Biochemist: The target is holo-[acyl-carrier-protein] synthase from Desulfurobacteriaceae: MLLSCGVDIVSIKRVEKLLERYGDRFIKKVFPEGIEYCYQKRKGELAGCIAARFALKEAIIKALSGIEKKVTLSEIVIIGGGKNLEVKLKNHKEIQLIYSISHEKDYAVAMVNVIKLK

The starting nanobody, numbered sequentially like the target, is: EVQLVESGGGLVKPGGSLRLSCAASGFTISRYVMAWFRQAPGKEREFVSAIFPNGSTNYADSVKGRFTISRDNAKNSLYLQMNSLRAEDTAVYYCAAHSIYVSSGRENYWGQGTLVTVSS

The two are predicted to dock like this:
Amino acid sequence: MLLSCGVDIVSIKRVEKLLERYGDRFIKKVFPEGIEYCYQKRKGELAGCIAARFALKEAIIKALSGIEKKVTLSEIVIIGGGKNLEVKLKNHKEIQLIYSISHEKDYAVAMVNVIKLK
Amino acid sequence: EVQLVESGGGLVKPGGSLRLSCAASGFTISRYVMAWFRQAPGKEREFVSAIFPNGSTNYADSVKGRFTISRDNAKNSLYLQMNSLRAEDTAVYYCAAHSIYVSSGRENYWGQGTLVTVSS
Repeated sequence: MLLSCGVDIVSIKRVEKLLERYGDRFIKKVFPEGIEYCYQKRKGELAGCIAARFALKEAIIKALSGIEKKVTLSEIVIIGGGKNLEVKLKNHKEIQLIYSISHEKDYAVAMVNVIKLK
Repeated sequence: EVQLVESGGGLVKPGGSLRLSCAASGFTISRYVMAWFRQAPGKEREFVSAIFPNGSTNYADSVKGRFTISRDNAKNSLYLQMNSLRAEDTAVYYCAAHSIYVSSGRENYWGQGTLVTVSS
């Protein structure tokens, strides 16, 4: 049963600037779980991979706010990537998320649906 | 023509130290996220440490406090000082360069690796 949805769009150039200015502090703040998938990709640049994952976290925050549940970036754990992309919430284990991400040259987008199993 | 060449690996006793070097040619390291990875036999390659263009650093929990990443932009070289080495640090260590910028069109680069063996 669909409870809420969220969408977020992130400028890849904005992420480039965050990485230039804050470097690892940006990564640690947003992705304390790390960005291992982005490092292991054969091809591509960090900013695009990071932007898509950032958009996903932001979309999740928006979607959960729609059902009056507040989460922080560090409570959202993103593991893997591509076909094996998985999101875990440190809290609210009763919630299931269905999501998709994409990016192109300038922007990353994420969409999230919050569903209740029963 | 781009190369990353690691050196400084070898056999060392537990508790010992090694200093790895990575010489880069064909590009300048200052605009890249420079990183060390390692791969033990039968395991997946794992993150060790990174240094960002602004100089900030990150370390895997397993090496924090024992390893220090550094770079010398004038020599176009990356370093990893490894202290208090343990048997579980045994691996092939890889130098890597990851482009931040979409507009640069730059590829990610990897070295061939250098073997570190920690054994009695």

Structural biologist: Every structure and effect on binding here comes from computation, not experiment.

Biochemist: The first candidate carries binder mutations F52→T, H98→M and N108→L. F52 rests on target G23, D24 and I27, H98 on target Y39 and L46, and N108 grazes target K41 through G44. How does it compare with the start?

Structural biologist: It probably underperforms. The binder shifts, with the new residues meeting target S102, V109, M111 and their neighbours. Losing both rings may unseat it. The start remains the parent, our best design so far.

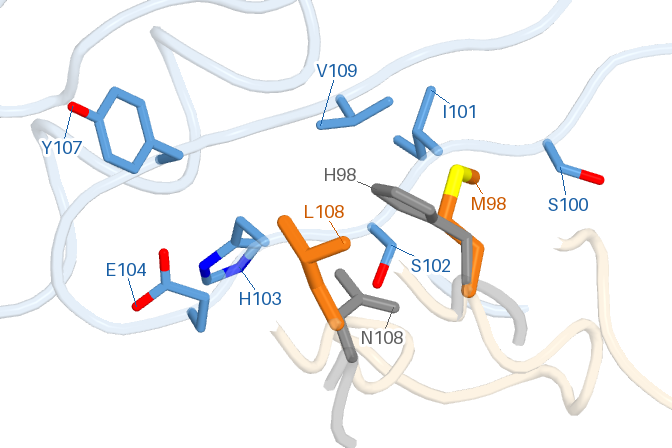
N108→L and H98→M near target S102 and V109, old binder overlaid on the new pose, with old side chains gray, new ones orange and target residues blue. These views use one predicted model apiece and draw its polar contacts as dashes; only those that persist from model to model count as bonds in the text.

Biochemist: Does predicted binding get worse or better with F52→R alone, replacing that ring on target G23, D24 and I27?

Structural biologist: Much worse, most likely. No reliable pose emerges. Although target D24 is acidic, the patch seems to prefer a flat, nonpolar face to a flexible cation.

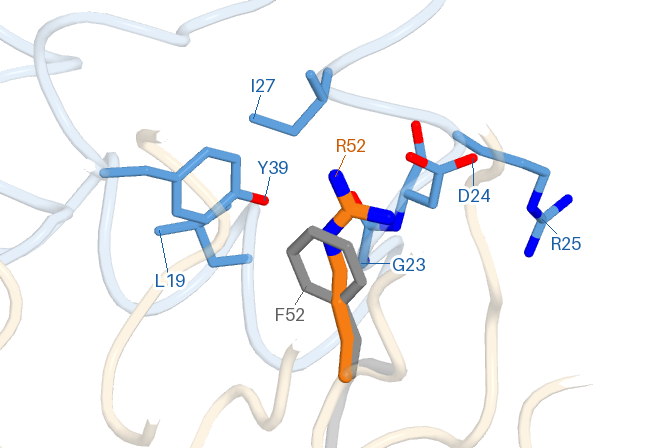
F52→R, overlaid on the parent's pose, near target G23, D24 and I27.

Biochemist: Binder S56 hydrogen-bonds to the backbone of target D24. Is weaker binding expected from S56→T?

Structural biologist: No, better binding is predicted. Threonine keeps the bond and also nestles against D24, while binder T57's backbone bonds to target K28. The extra methyl probably improves the fit. This becomes the parent.

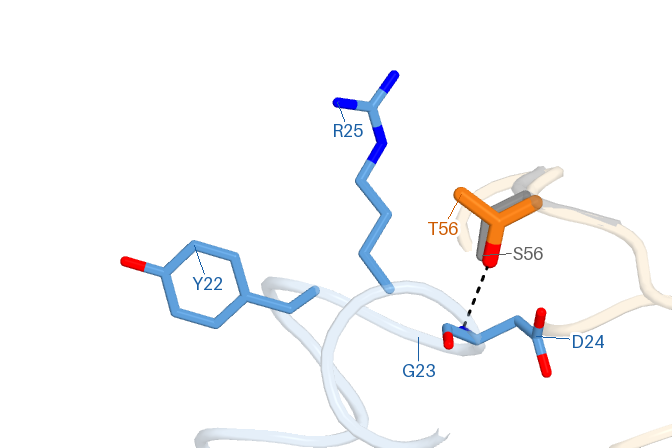
S56→T beside target G23, D24 and R25.

Biochemist: Next come N54→W, H98→I, I100→K and Y101→H. N54 bonds to the target backbone at R21 and Y22, and H98 at Y39; I100 and Y101 cover target E16, L19 and E20. Is this candidate worse?

Structural biologist: Yes, it's predicted to be far worse, with no convincing placement. Lost hydrogen bonds and disrupted packing could both contribute.

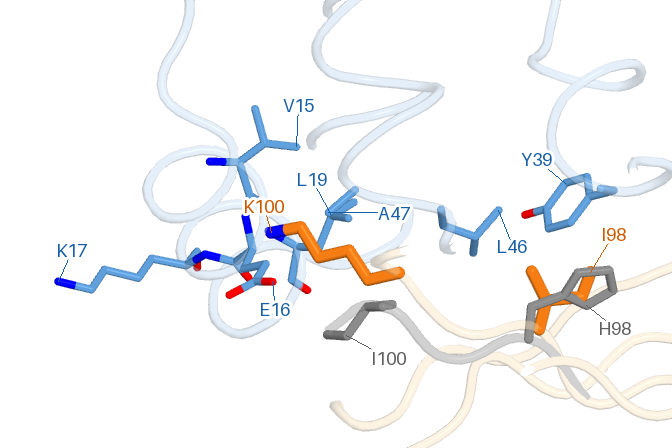
I100→K and H98→I, overlaid on the parent's pose, near target L19, Y39 and L46.

Biochemist: Rate H98→F, V102→I and E107→K: helps, hurts or neutral? H98 contacts target Y39 and L46, V102 touches target I12 and bonds through its backbone to target E16, and E107 has no lasting partner.

Structural biologist: Helps, by prediction, and all three carry forward. F98 leans on Y39 without histidine's hydrogen bond. I102 keeps valine's contacts and reaches target E45 and K105, while binder K107 stays free. Fuller nonpolar packing may explain the gain, though no mutation is isolated.

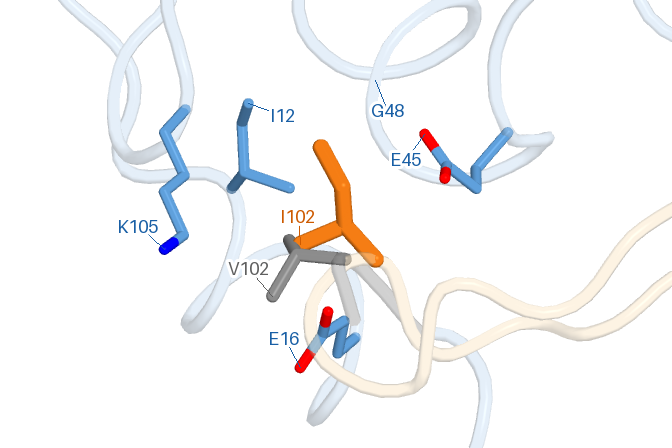
V102→I among target I12, E16, E45 and K105.

Biochemist: Is combining F98→T, I100→T and Y101→T harmful or helpful? F98 touches target Y39, I100 target L19 and E20, and Y101 target E16 and E20, hydrogen-bonding to the latter.

Structural biologist: Very harmful, apparently: the prediction finds no dependable pose. Threonines are probably too small and polar to replace these CDR3 side chains against the target's helices.

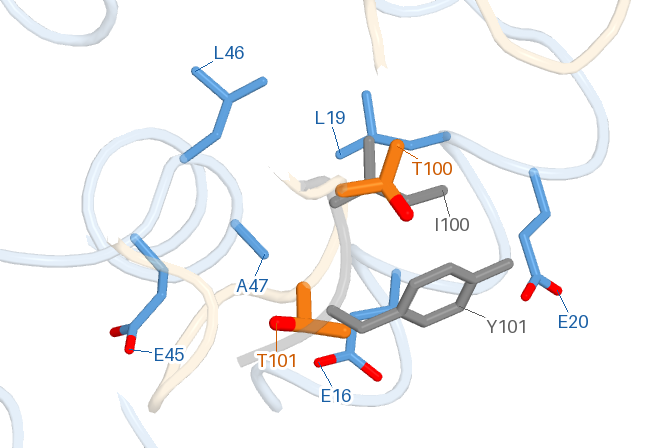
I100→T and Y101→T, overlaid on the parent's pose, near target E16, L19 and E20.

Biochemist: Evaluate F52→N, N54→Q and Y101→N against the parent. The two rings lie against the target around I27 and E20, and N54 bonds to its backbone.

Structural biologist: It probably underperforms badly, and its placement is uncertain. Small amides would offer much less packing surface than the rings, and glutamine may overshoot N54's partners.

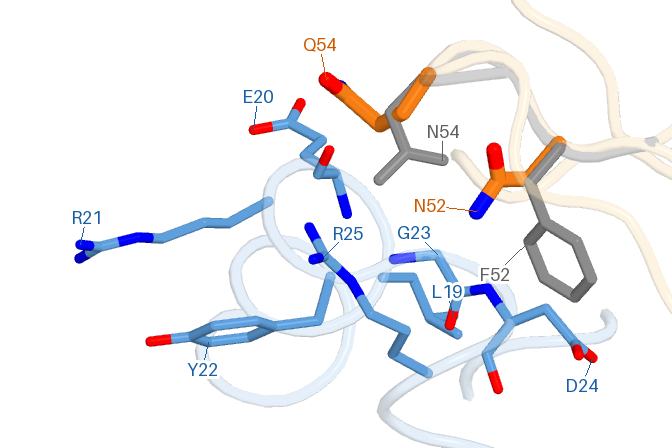
F52→N and N54→Q, overlaid on the parent's pose, near target R21 through D24.

Biochemist: Is predicted binding worse or better with N58→R, S103→D, K107→Q and N108→S? N58 lies against target D24, S103 and N108 skim target E16 and G44 respectively, and K107 is unengaged.

Structural biologist: Better, most likely, making this the parent. R58 forms a salt bridge with target D24 and bonds to target P32's backbone. D103 pairs with target K13, though close to the like-charged E16. Q107 meets target E45, S108 still skims G44, and binder T57 loses its bond. Charge pairing might help, but the credit can't be divided.

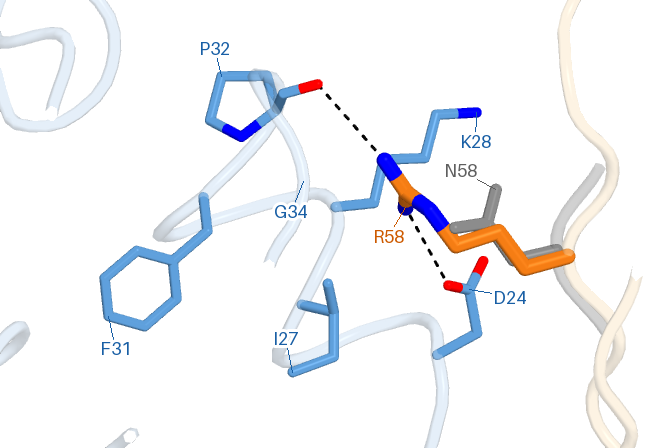
N58→R near target D24, K28 and P32.

Biochemist: Is weaker binding expected from S108→T, where serine only brushes target G44?

Structural biologist: Yes, weaker binding is predicted. Threonine gains a hydrogen bond to G44's backbone, but binder R45 loses one to target Q40, and F98 loses the contact it has in this parent with target L46. The local gain may pull the wider interface out of register.

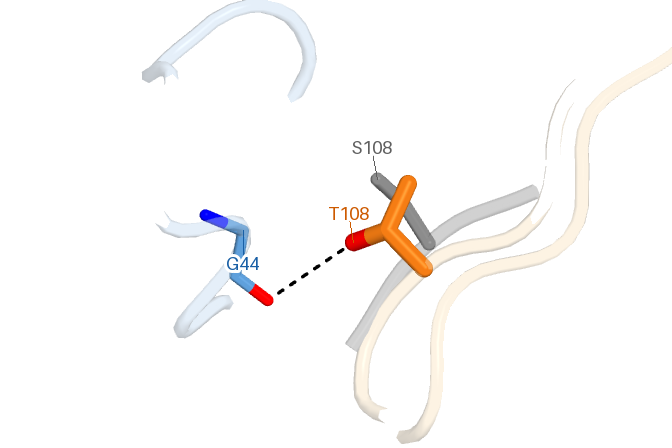
S108→T beside target G44.

Biochemist: Binder T56 fits against target D24 and bonds to its backbone. Is T56→Y worse than the parent?

Structural biologist: Yes, far worse in the prediction, without a trustworthy pose. Serine and threonine both hold a hydroxyl near the main chain; tyrosine presumably carries it too far out and crowds the site.

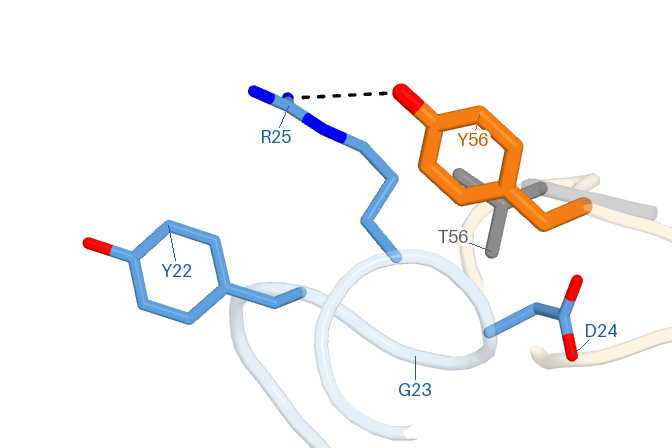
T56→Y near target G23, D24 and R25.

Biochemist: How would you rate F52→L, I100→L, D103→L and S108→T? On the target, F52 covers G23, D24 and I27, I100 touches L19 and E20, D103 pairs with K13, and S108 grazes G44.

Structural biologist: It's expected to hurt greatly, and no clear binding mode appears. Hydrophobicity may be insufficient without the matching shape, although S108→T is already unfavorable alone.

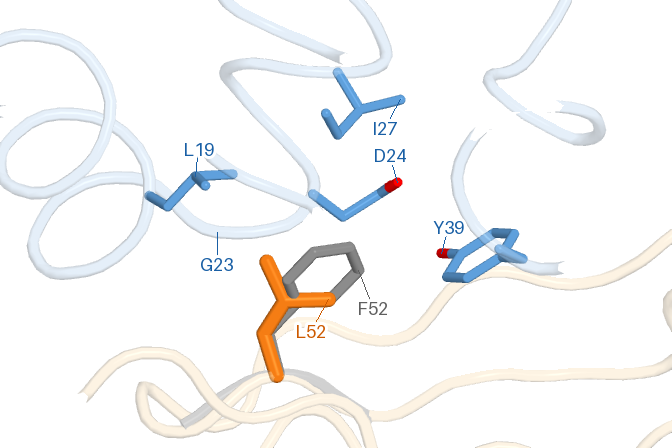
F52→L, overlaid on the parent's pose, near target G23, D24 and I27.

Biochemist: Is N54→Y harmful or helpful? The asparagine bonds to the backbone of target R21 and Y22.

Structural biologist: Very harmful, according to the prediction, which cannot place the binder reliably. A bulky ring probably can't reproduce a compact amide's close approach to the backbone.

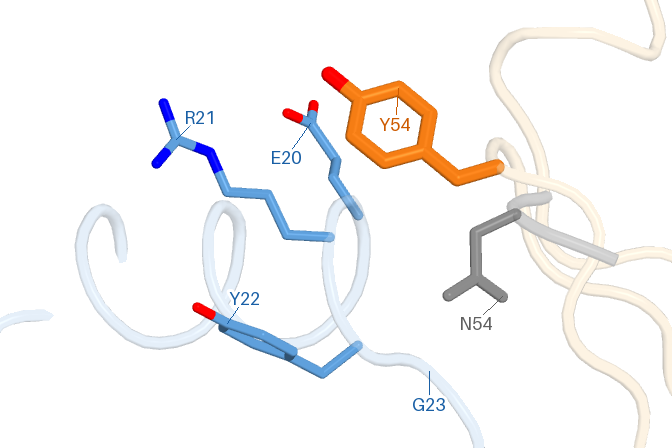
N54→Y near target R21 and Y22.

Biochemist: Evaluate F52→I, I100→P, I102→V and Q107→D. The old residues' target partners include I27, L19, I12 and E45, respectively.

Structural biologist: It probably falls far below the parent. The binder relocates, putting I52 on target V7, P100 on target S100 and M111, and V102 along target I101's backbone. Losing the ring and constraining CDR3 with proline may disfavor the original site.

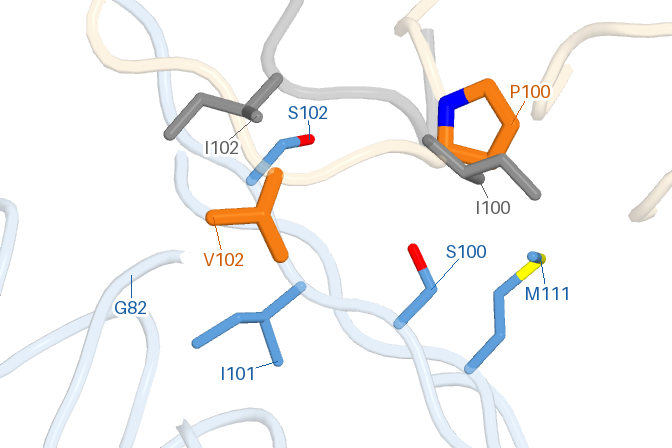
I102→V and I100→P near target S100, I101 and M111, with the old binder overlaid on the new pose.

Biochemist: Binder D103 pairs with target K13, close to target E16. Does D103→E make predicted binding worse or better?

Structural biologist: Most likely neither, so D103 stays. Glutamate loses the salt bridge and merely brushes E16. Perhaps the lost attraction and the relieved repulsion cancel.

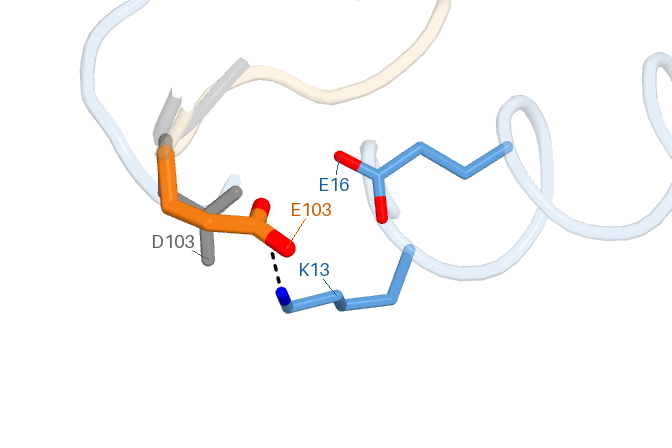
D103→E near target K13 and E16.

Biochemist: Binder R58 forms a salt bridge with target D24 and bonds to target P32. Is weaker binding expected from R58→H?

Structural biologist: No, comparable binding is predicted, and the parent keeps R58. Histidine hydrogen-bonds to D24 and lies against it and target K28, suggesting that other contacts can replace the salt bridge.

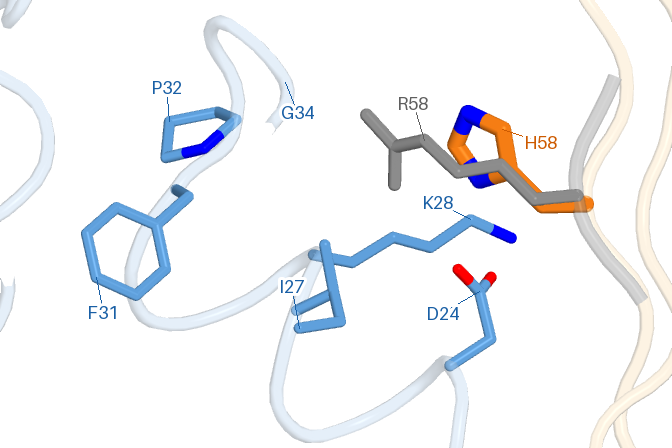
R58→H near target D24, K28 and P32.

Biochemist: Is a candidate with V33→I, Y101→V, D103→G and S108→G worse? V33 touches target L46, Y101 target E16 and E20, D103 target K13, and S108, faintly, target G44.

Structural biologist: Yes, it's predicted to be worse. I33 and V101 make only glancing contacts, and G108 makes no steady one. The backbones of binder G103 and S104 bond to target E45, and packing appears at target E36 and K13, but binder F98, I102 and Q107 each lose a contact. The gains probably can't offset those losses and the missing tyrosine ring.

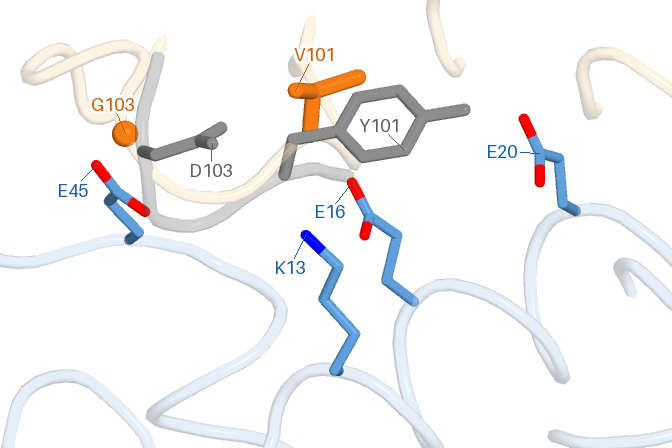
Y101→V and D103→G near target K13, E16, E20 and E45.

Biochemist: Which design is best overall?

Structural biologist: The one carrying S56→T, N58→R, H98→F, V102→I, S103→D, E107→Q and N108→S. It has a confidently modelled interface and is predicted to bind far better than the start: EVQLVESGGGLVKPGGSLRLSCAASGFTISRYVMAWFRQAPGKEREFVSAIFPNGTTRYADSVKGRFTISRDNAKNSLYLQMNSLRAEDTAVYYCAAFSIYIDSGRQSYWGQGTLVTVSS

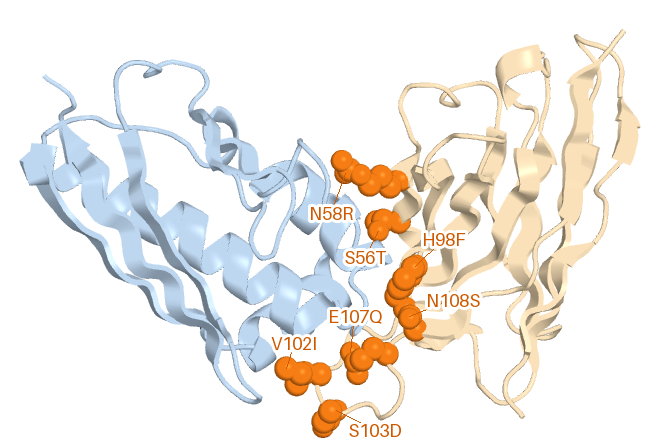
The final complex, target pale blue and binder pale orange, with side chains that differ from the start as orange spheres.

Biochemist: What does this target want from a binder?

Structural biologist: In CDR2, the predictions favor aromatic F52 against target G23, D24 and I27, with compact N54 and T56 hydrogen-bonding to the target's backbone. Position 58 accepts arginine or histidine beside target D24.

In CDR3, they favor substantial packing side chains: F98 on target Y39 and L46, I100 and Y101 along the target helix bearing E16, L19 and E20, and I102 on target I12. That evidence comes from combined mutations, so individual requirements are less certain. Either acidic residue serves at 103. Binder framework residues F37, R45, F47 and W110 complete the interface around target Y39 and Q40.

The predictions disfavor arginine at 52, tyrosine at 54 or 56, and shrinking several CDR3 side chains together. They also disfavor threonine at 108, where a new hydrogen bond comes with lost contacts elsewhere.